The target is small ribosomal subunit protein bS6 from Anaplasmataceae, a component of the bacterial ribosome. Its binding site combined a largely hydrophobic face of β-strands with a long loop near the C-terminus.

Target sequence: MPLYEFTFIAQQGLTQYELEGLVKGLSSLLTKNGAELLKYEYWGLLDFAYTIDKMNKGHYCMIYIKATPSSMDEFKRKVRLNEDVLRFLCLKKDKLPKGDSLMIQANQV

Starting nanobody (VHH): EVQLVESGGGLVQPGGSLTLSCAASGFTVSTYASAWYRQAPGKKRELVAGIALLDANKYMDSVKGRFTISRDNAKNSVYLQMNSLRAEDTAVYYCATMDDHLTPYSDPGSTLWGQGTLVTVSS

This is the structural model for those sequences.
């Protein structure tokens, strides 16, 4: 089954609890359609380069998904209907990242 | 061939501005996270600013409000606009790409680096 990197922006007004619920709901949609969530990263409440829907910030999340193309298409269709998701980008990838992305790698060390 | 080439470094007075550019060749920069790192003599290399998919951006606290990372996908390039420069901003600045599907010369999960460009902030 293909691997996808799915990055999305949730509206800035969500609390941490509500955001966790959104991610859990998306994970459930995936598993109901035979897909598998392999990795999740929360990138933070980040500024936009330009305004989206009169907002200047959003919750950025990234997930890796193992799914058939048809399962991924259904997932994207459902996500487009979710009012809490402002934007997403889905890219097919060859391999699951070994470590954390640049957005998680802290200035600490 | 896959590479990142930085430009735009130089000598500038405190309070001045510089724009750093990072041209990517051999791959599409927009499908990866990109970042600017810096390293002053005797210090650890540190993340200055990052830009990821959907233009997610991240800044170290000391540069917030002064530096702006951006990406021009048509030019396959990443930029760092540096304003209100201070002496402590003096460093070699590196463009980097998070690349888990790297060139033959990189390990899985490693970062592709440019050669660096020197920024000196001095009176």
């Amino acid at each position: 089954m293909p691997l996808y990197e799915f990055t999305f922006i949730a509206q800035q007004g969500l609390t941490q609890y509500e955001l966790e619920g959104l991610v859990k709901g998306l994970s459930s949609l995936l598993t109901k359609n035979g897909a598998e969530l392999l990795k999740y990263e929360y990138w933070g409440l980040l500024d936009f380069a330009y305004t989206i829907d009169k907002m200047n910030k959003g919750h950025y999340c990234m997930i890796y998904i193992k799914a058939t193309p048809s399962s991924m298409d259904e997932f994207k269709r459902k996500v487009r209907l979710n009012e809490d998701v402002l934007r997403f980008l889905c890219l097919k990838k060859d391999k699951l990242p070994k470590g954390d992305s640049l957005m998680i790698q802290a200035n600490q060390v | 061939e896959v590479q990142l080439v930085e430009s735009g470094g130089g000598l500038v007075q405190p309070g001045g501005s510089l724009t750093l550019s990072c041209a990517a060749s051999g791959f599409t920069v927009s499908t990866y996270a990109s970042a600017w790192y810096r390293q002053a003599p005797g210090k650890k290399r540190e993340l200055v600013a990052g830009i990821a998919l959907l233009d997610a951006n991240k800044y170290m606290d000391s540069v917030k409000g002064r530096f702006t990372i951006s990406r021009d996908n048509a030019k396959n390039s990443v930029y760092l606009q540096m304003n209100s420069l201070r002496a402590e901003d003096t460093a070699v600045y590196y463009c980097a790409t998070m690349d888990d599907h790297l060139t033959p010369y990189s390990d899985p999960g490693s970062t592709l680096w440019g050669q660096g460009t020197l920024v000196t902030v001095s009176s």

All structures and outcomes here were computed rather than measured, and real binding may differ. Residues are numbered sequentially along each chain, not by an antibody scheme. Each mutant was made from the current lead, initially the starting nanobody, and compared with it.

## Mutant 1: A35I

Ala35 in the binder's CDR1 rested against target Leu102. With isoleucine there, predicted binding was essentially unchanged, and the mutation was not kept. Ile35 met the same leucine, while the binder's own Leu102 picked up target Ser101. There seemed to be room for extra bulk, but little reward.

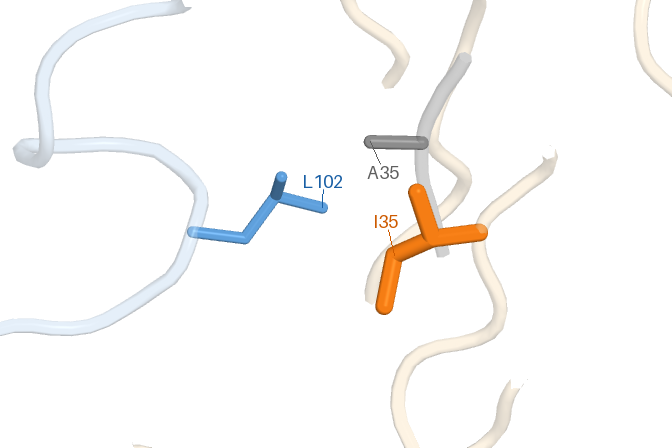
A35I, with the old side chain in gray, the new one in orange and target Leu102 in blue. Dashes in these pictures mark polar contacts in a single prediction; the discussion ignores those that don't recur across predictions.

## Mutant 2: A56Y

Tyrosine replaced Ala56 in CDR2, whose methyl group lay against target Trp43 and Tyr60. The mutant ranked far worse and could not be placed reliably on the target. A large ring probably did not fit where alanine sat close to two aromatic side chains.

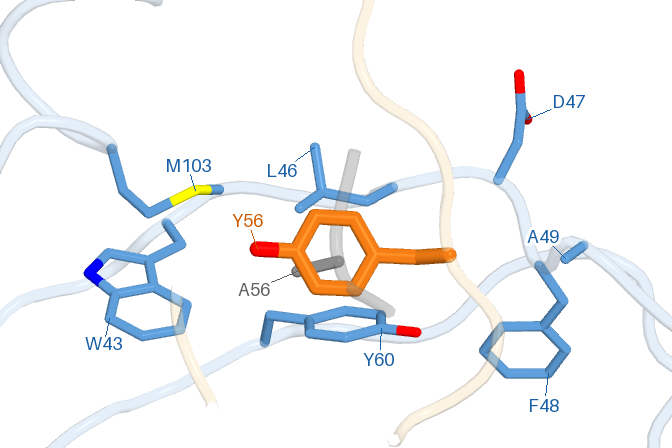
A56Y among target residues including Trp43, Tyr60 and Met103.

## Mutant 3: M98D

Met98 in CDR3, another neighbour of target Leu102, became aspartate. This was predicted to be neutral, so the current lead stayed. Asp98 touched target Ser101 and Leu102 and hydrogen-bonded to the latter's backbone, and binder Pro108 reached target Lys98. The new bond may have offset the loss of hydrophobic surface.

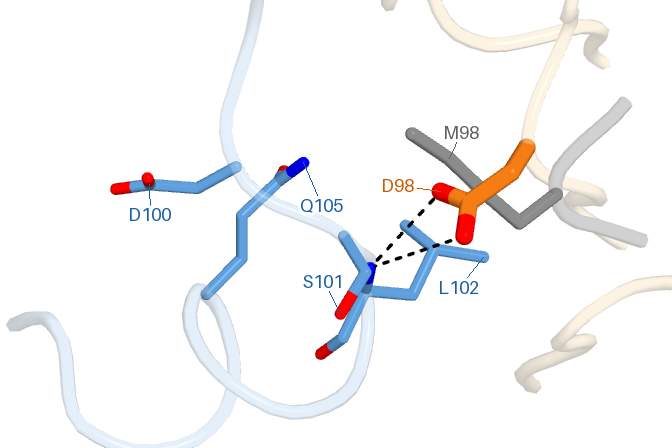
M98D beside target Asp100, Ser101, Leu102 and Gln105.

## Mutant 4: K58V

Lys58 in CDR2 leaned on target Met103 and was exchanged for valine. The mutant ranked about the same and was set aside. Val58 contacted target Met103 and Ala106, and the nanobody shifted on the target, which may have accommodated the shorter side chain.

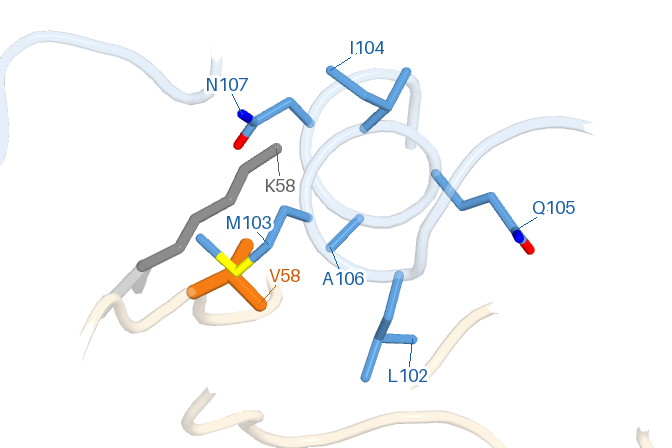
K58V along the target loop from Leu102 to Asn107.

## Mutant 5: A33V

Valine was placed at CDR1 position 33, where alanine touched target Leu102. The result was a poorer predicted binder, with no dependable model of the complex. The branched side chain likely crowded the leucine, suggesting less space here than at binder position 35.

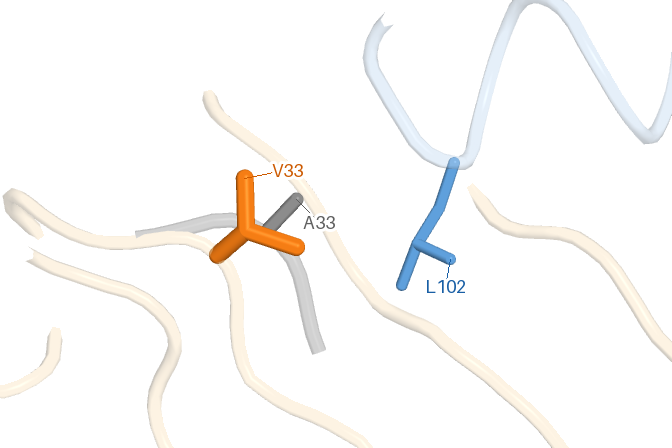
A33V next to target Leu102.

## Mutant 6: L54H

Leu54 in CDR2 nestled among target Thr7, Phe8, Ile9, Phe88 and Leu89, and its backbone hydrogen-bonded to target Tyr60. Histidine in its place was predicted to be strongly deleterious. No convincing binding orientation emerged, plausibly because a polar ring suited this mostly hydrophobic patch poorly.

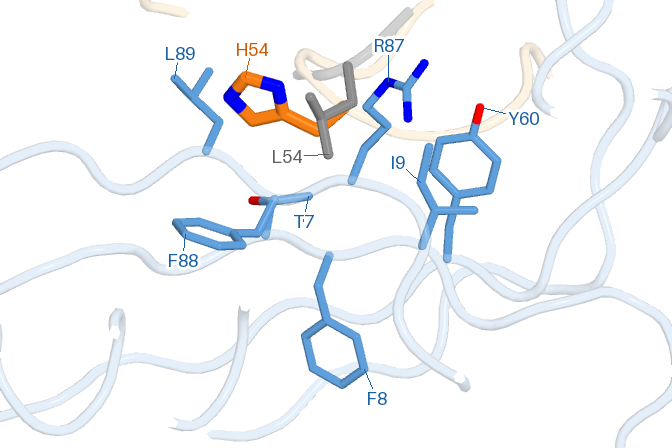
L54H laid onto the earlier design's pose, near target Thr7, Phe8, Ile9, Phe88 and Leu89.

## Mutant 7: D55I

Asp55 in CDR2, which had no consistent contact with the target, became isoleucine. Predicted binding was greatly reduced, and the nanobody's placement became uncertain. Contacts did not explain this. Aspartate often stabilizes tight turns, so it may have shaped the loop that presented binder Leu54 and Ala56.

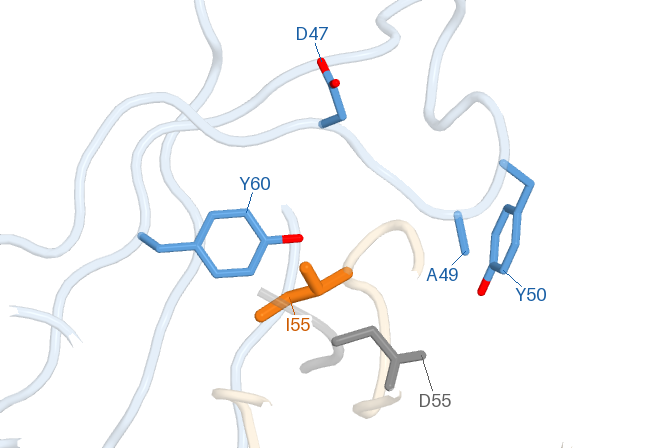
D55I with target Asp47, Ala49, Tyr50 and Tyr60.

## Mutant 8: H101W

His101 in CDR3 sat against target Asp94 and was swapped for tryptophan. The mutant ranked worse, and its modelled complex was too uncertain to read contacts from. The larger, more hydrophobic ring may have been hard to fit beside this charged stretch of the target.

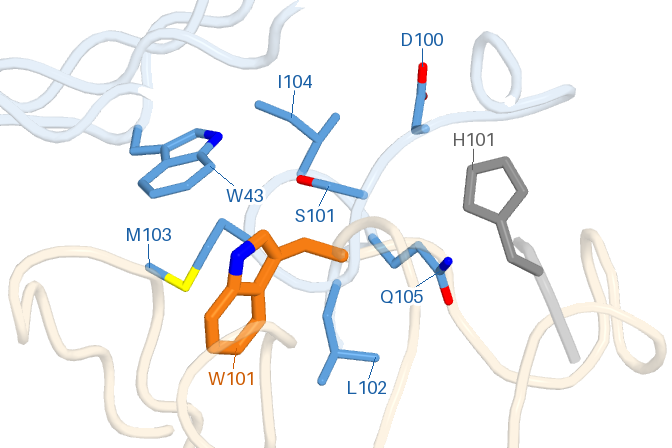
H101W laid onto the earlier design's pose, with target Trp43 and the loop from Asp100 to Gln105.

## Mutant 9: N57L

Asn57 in CDR2 only grazed target Leu46 and Met103. Changing it to leucine improved predicted binding, and this mutant became the current lead. Leu57 itself just brushed target Met103, but binder Arg45 now met target Val109 and binder Lys58 met target Leu102. The benefit was probably indirect, perhaps a better seating of the target's C-terminal loop against the nanobody.

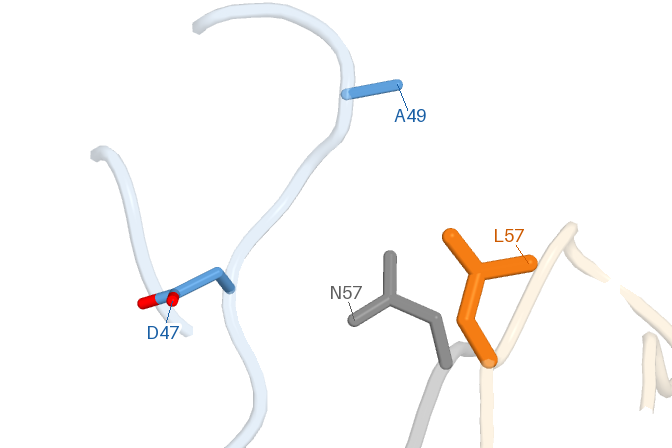
N57L with target Asp47 and Ala49.

## Mutant 10: D100I

Isoleucine replaced Asp100 in CDR3, which lay against target Lys95. The mutation was predicted to be beneficial and joined N57L in the current lead. Ile100 had no lasting target contact, yet binder Asp99 gained one with target Pro97, and binder His101 with target Lys95. Replacing the aspartate may have let CDR3 settle differently and present its neighbours better.

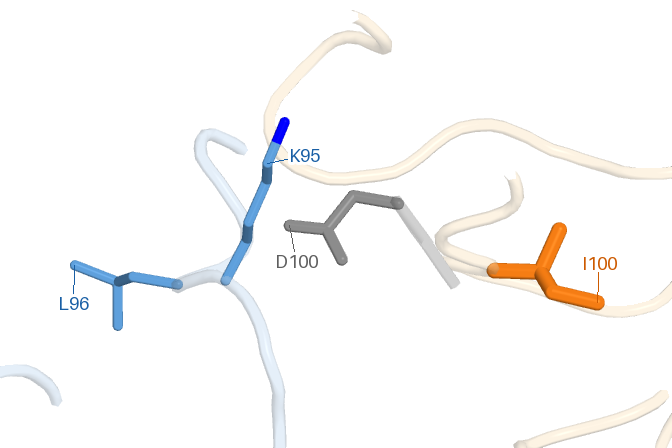
D100I near target Lys95 and Leu96.

## Mutant 11: K58M

In the current lead, binder Lys58 hydrogen-bonded to target Asn107 and to the backbone of target Leu102 and Gln105, while still touching Met103. Methionine at this position gave a far poorer predicted binder with no well-defined placement. It is similar in length to lysine but cannot donate those hydrogen bonds. Valine had been tolerated in the starting design, possibly because Lys58 did not make them there.

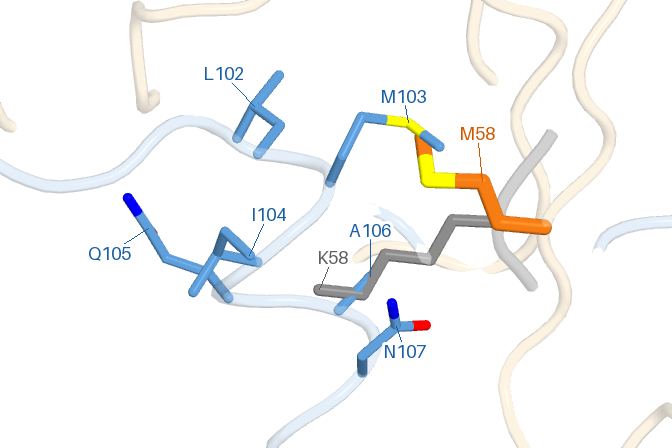
K58M beside target Leu102, Met103, Gln105 and Asn107.

## Mutant 12: H101D

Binder His101, now touching target Lys95 and hydrogen-bonding to its backbone, became aspartate. This mutant ranked better and took over as the current lead, retaining N57L and D100I. Asp101 lay against target Asp94 and hydrogen-bonded to its backbone, although this brought two negative charges close. A short hydrogen-bond acceptor may have suited that backbone well enough to outweigh the repulsion.

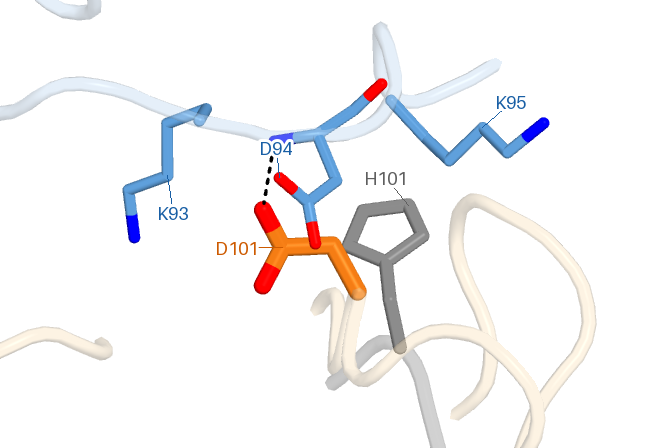
H101D with target Lys93, Asp94 and Lys95.

## Mutant 13: I100D

Binder Ile100, still without a steady partner on the target, was returned to aspartate. The mutation was predicted to be highly damaging, so isoleucine stayed. Asp100 touched target Lys95 and bonded to it through its own backbone. Binder Asp99 formed a salt bridge with target Lys93, and binder Asp101 hydrogen-bonded to the Lys95 backbone, but Asp99 lost target Pro97 and binder Pro108 lost Lys95. The added polar contacts did not account for the outcome; three consecutive aspartates may have strained CDR3 through mutual repulsion.

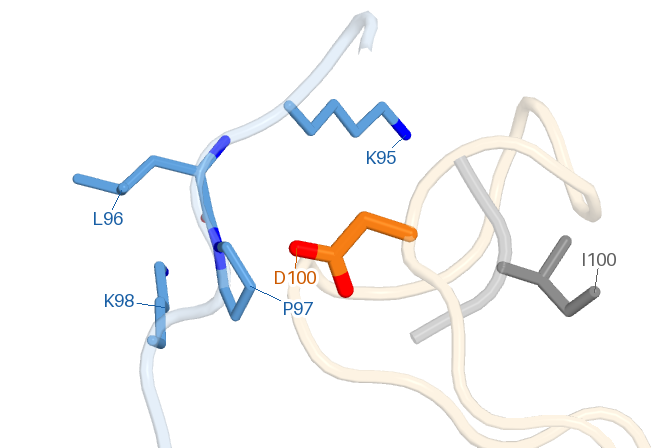
I100D near target Lys95, Leu96, Pro97 and Lys98.

## Mutant 14: S34M

Ser34 in CDR1, in marginal contact with target Leu102, was changed to methionine. Predicted binding was reduced. Met34 made the same faint contact, so the interface offered no explanation. This position usually points into the nanobody core, where a larger residue may have displaced CDR1.

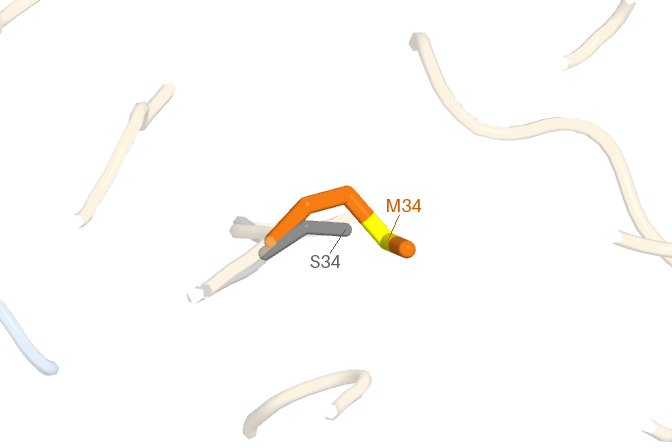
S34M, with no target residue close enough to be drawn.

## Mutant 15: Y105S

Serine replaced Tyr105 in CDR3, a residue with no persistent target contact. The mutation was predicted to be tolerated, with no advantage, and was not carried forward. Ser105 did not engage the target either, suggesting that the ring contributed little.

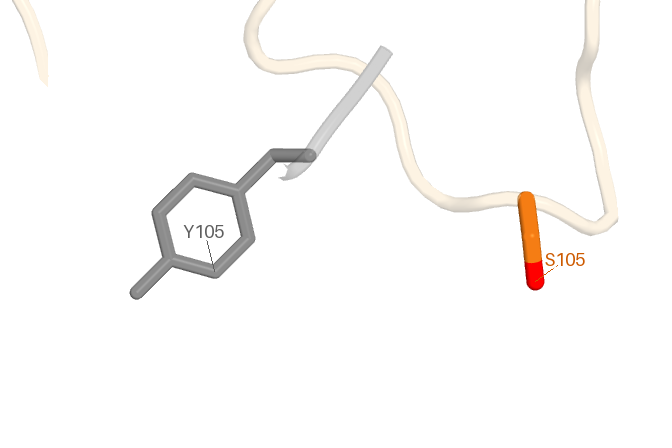
Y105S, with the old binder laid onto the new pose and no target residue near enough to be drawn.

## Mutant 16: T31S

Thr31 in CDR1 touched target Leu91, and its backbone hydrogen-bonded to target Lys93. The serine mutant ranked level with the current lead, which was retained. Ser31 kept the hydrogen bond but lost the Leu91 contact, so threonine's methyl group appeared dispensable.

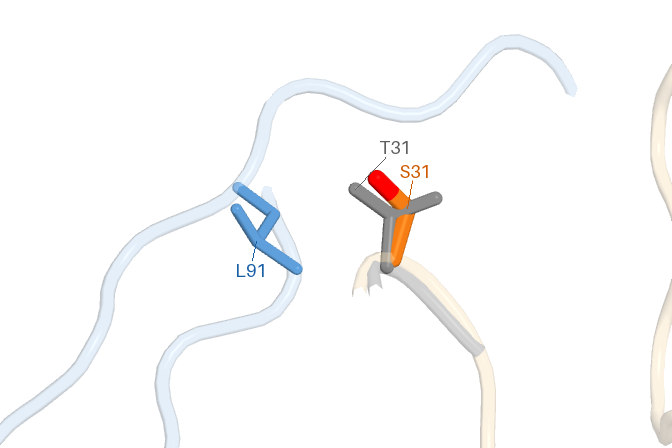
T31S next to target Leu91.

## Mutant 17: A52V

Ala52 in CDR2, tucked against target Trp43 and Met103, became valine. Predicted binding was sharply reduced, and no trustworthy complex was obtained. Two extra methyl groups were probably too much where the target's strand and loop both approached CDR2.

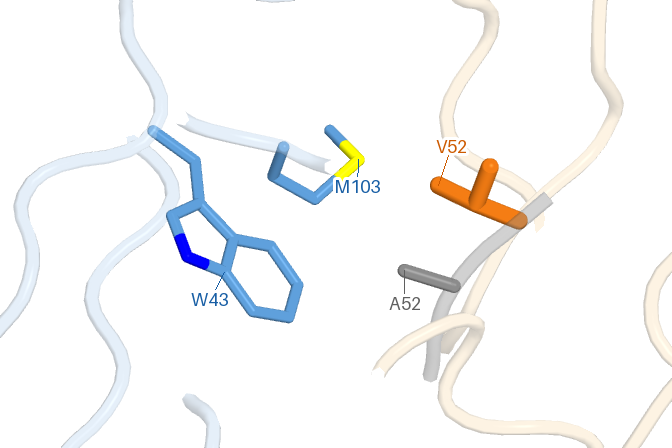
A52V with target Trp43 and Met103.

## Mutant 18: L54F

Binder Leu54, still surrounded by target Thr7, Phe8, Ile9, Phe88 and Leu89, was changed to phenylalanine. The mutant ranked far worse, with its position on the target unresolved. Since both a polar and a hydrophobic ring fared badly, this patch likely selected for leucine's size and shape, beyond hydrophobicity alone.

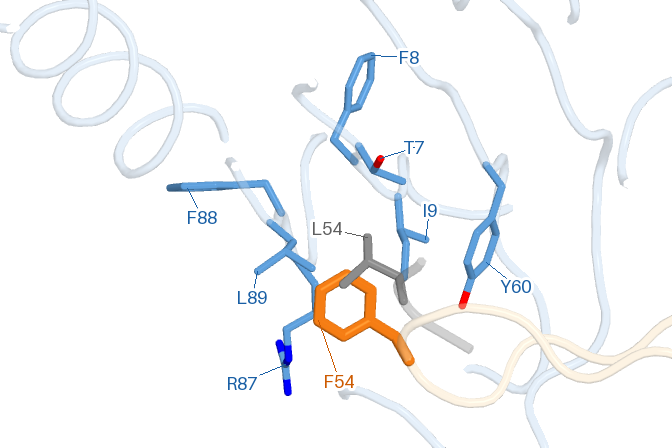
L54F among target residues including Thr7, Phe8, Ile9, Phe88 and Leu89.

## The final design

Mutant 12, carrying N57L, D100I and H101D, was the best design overall. It was a far better predicted binder than the starting nanobody, and its interface was modelled with confidence.

Final sequence: EVQLVESGGGLVQPGGSLTLSCAASGFTVSTYASAWYRQAPGKKRELVAGIALLDALKYMDSVKGRFTISRDNAKNSVYLQMNSLRAEDTAVYYCATMDIDLTPYSDPGSTLWGQGTLVTVSS

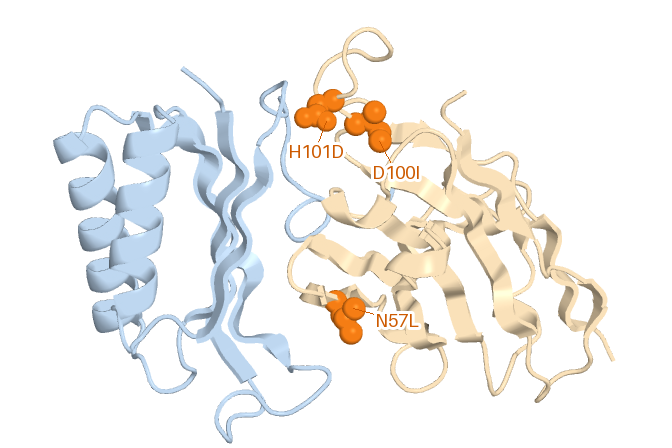
The whole final complex, with the target in pale blue, the binder in pale orange and the side chains that differ from the start as orange spheres.

## What the target wants from a binder

The predictions favored a close-fitting CDR2 on the target's strands: leucine at binder position 54 for the patch around target Ile9 and Phe88, and alanines at 52 and 56 against target Trp43 and Met103. Binder Leu53 also covered the strands, though it was never varied.

Along the target's C-terminal loop, they favored a small residue at binder position 33 beside target Leu102, lysine at 58 to donate hydrogen bonds, and aspartate at 101 for the backbone of target Asp94. The untested framework residues Tyr37, Arg45 and Leu47 held the target's tail at Asn107 and Val109. Binder Asp55, Leu57 and Ile100 were preferred over the alternatives tried despite little direct contact, perhaps for their effect on loop shape.

The changes to avoid, by these predictions, were added bulk at binder positions 33, 34, 52 and 56, rings at 54, tryptophan at 101, a run of aspartates from 99 to 101, and loss of Lys58 once its hydrogen bonds had formed. Positions 31, 35, 98 and 105 each accepted the one substitution tried, without predicted gain.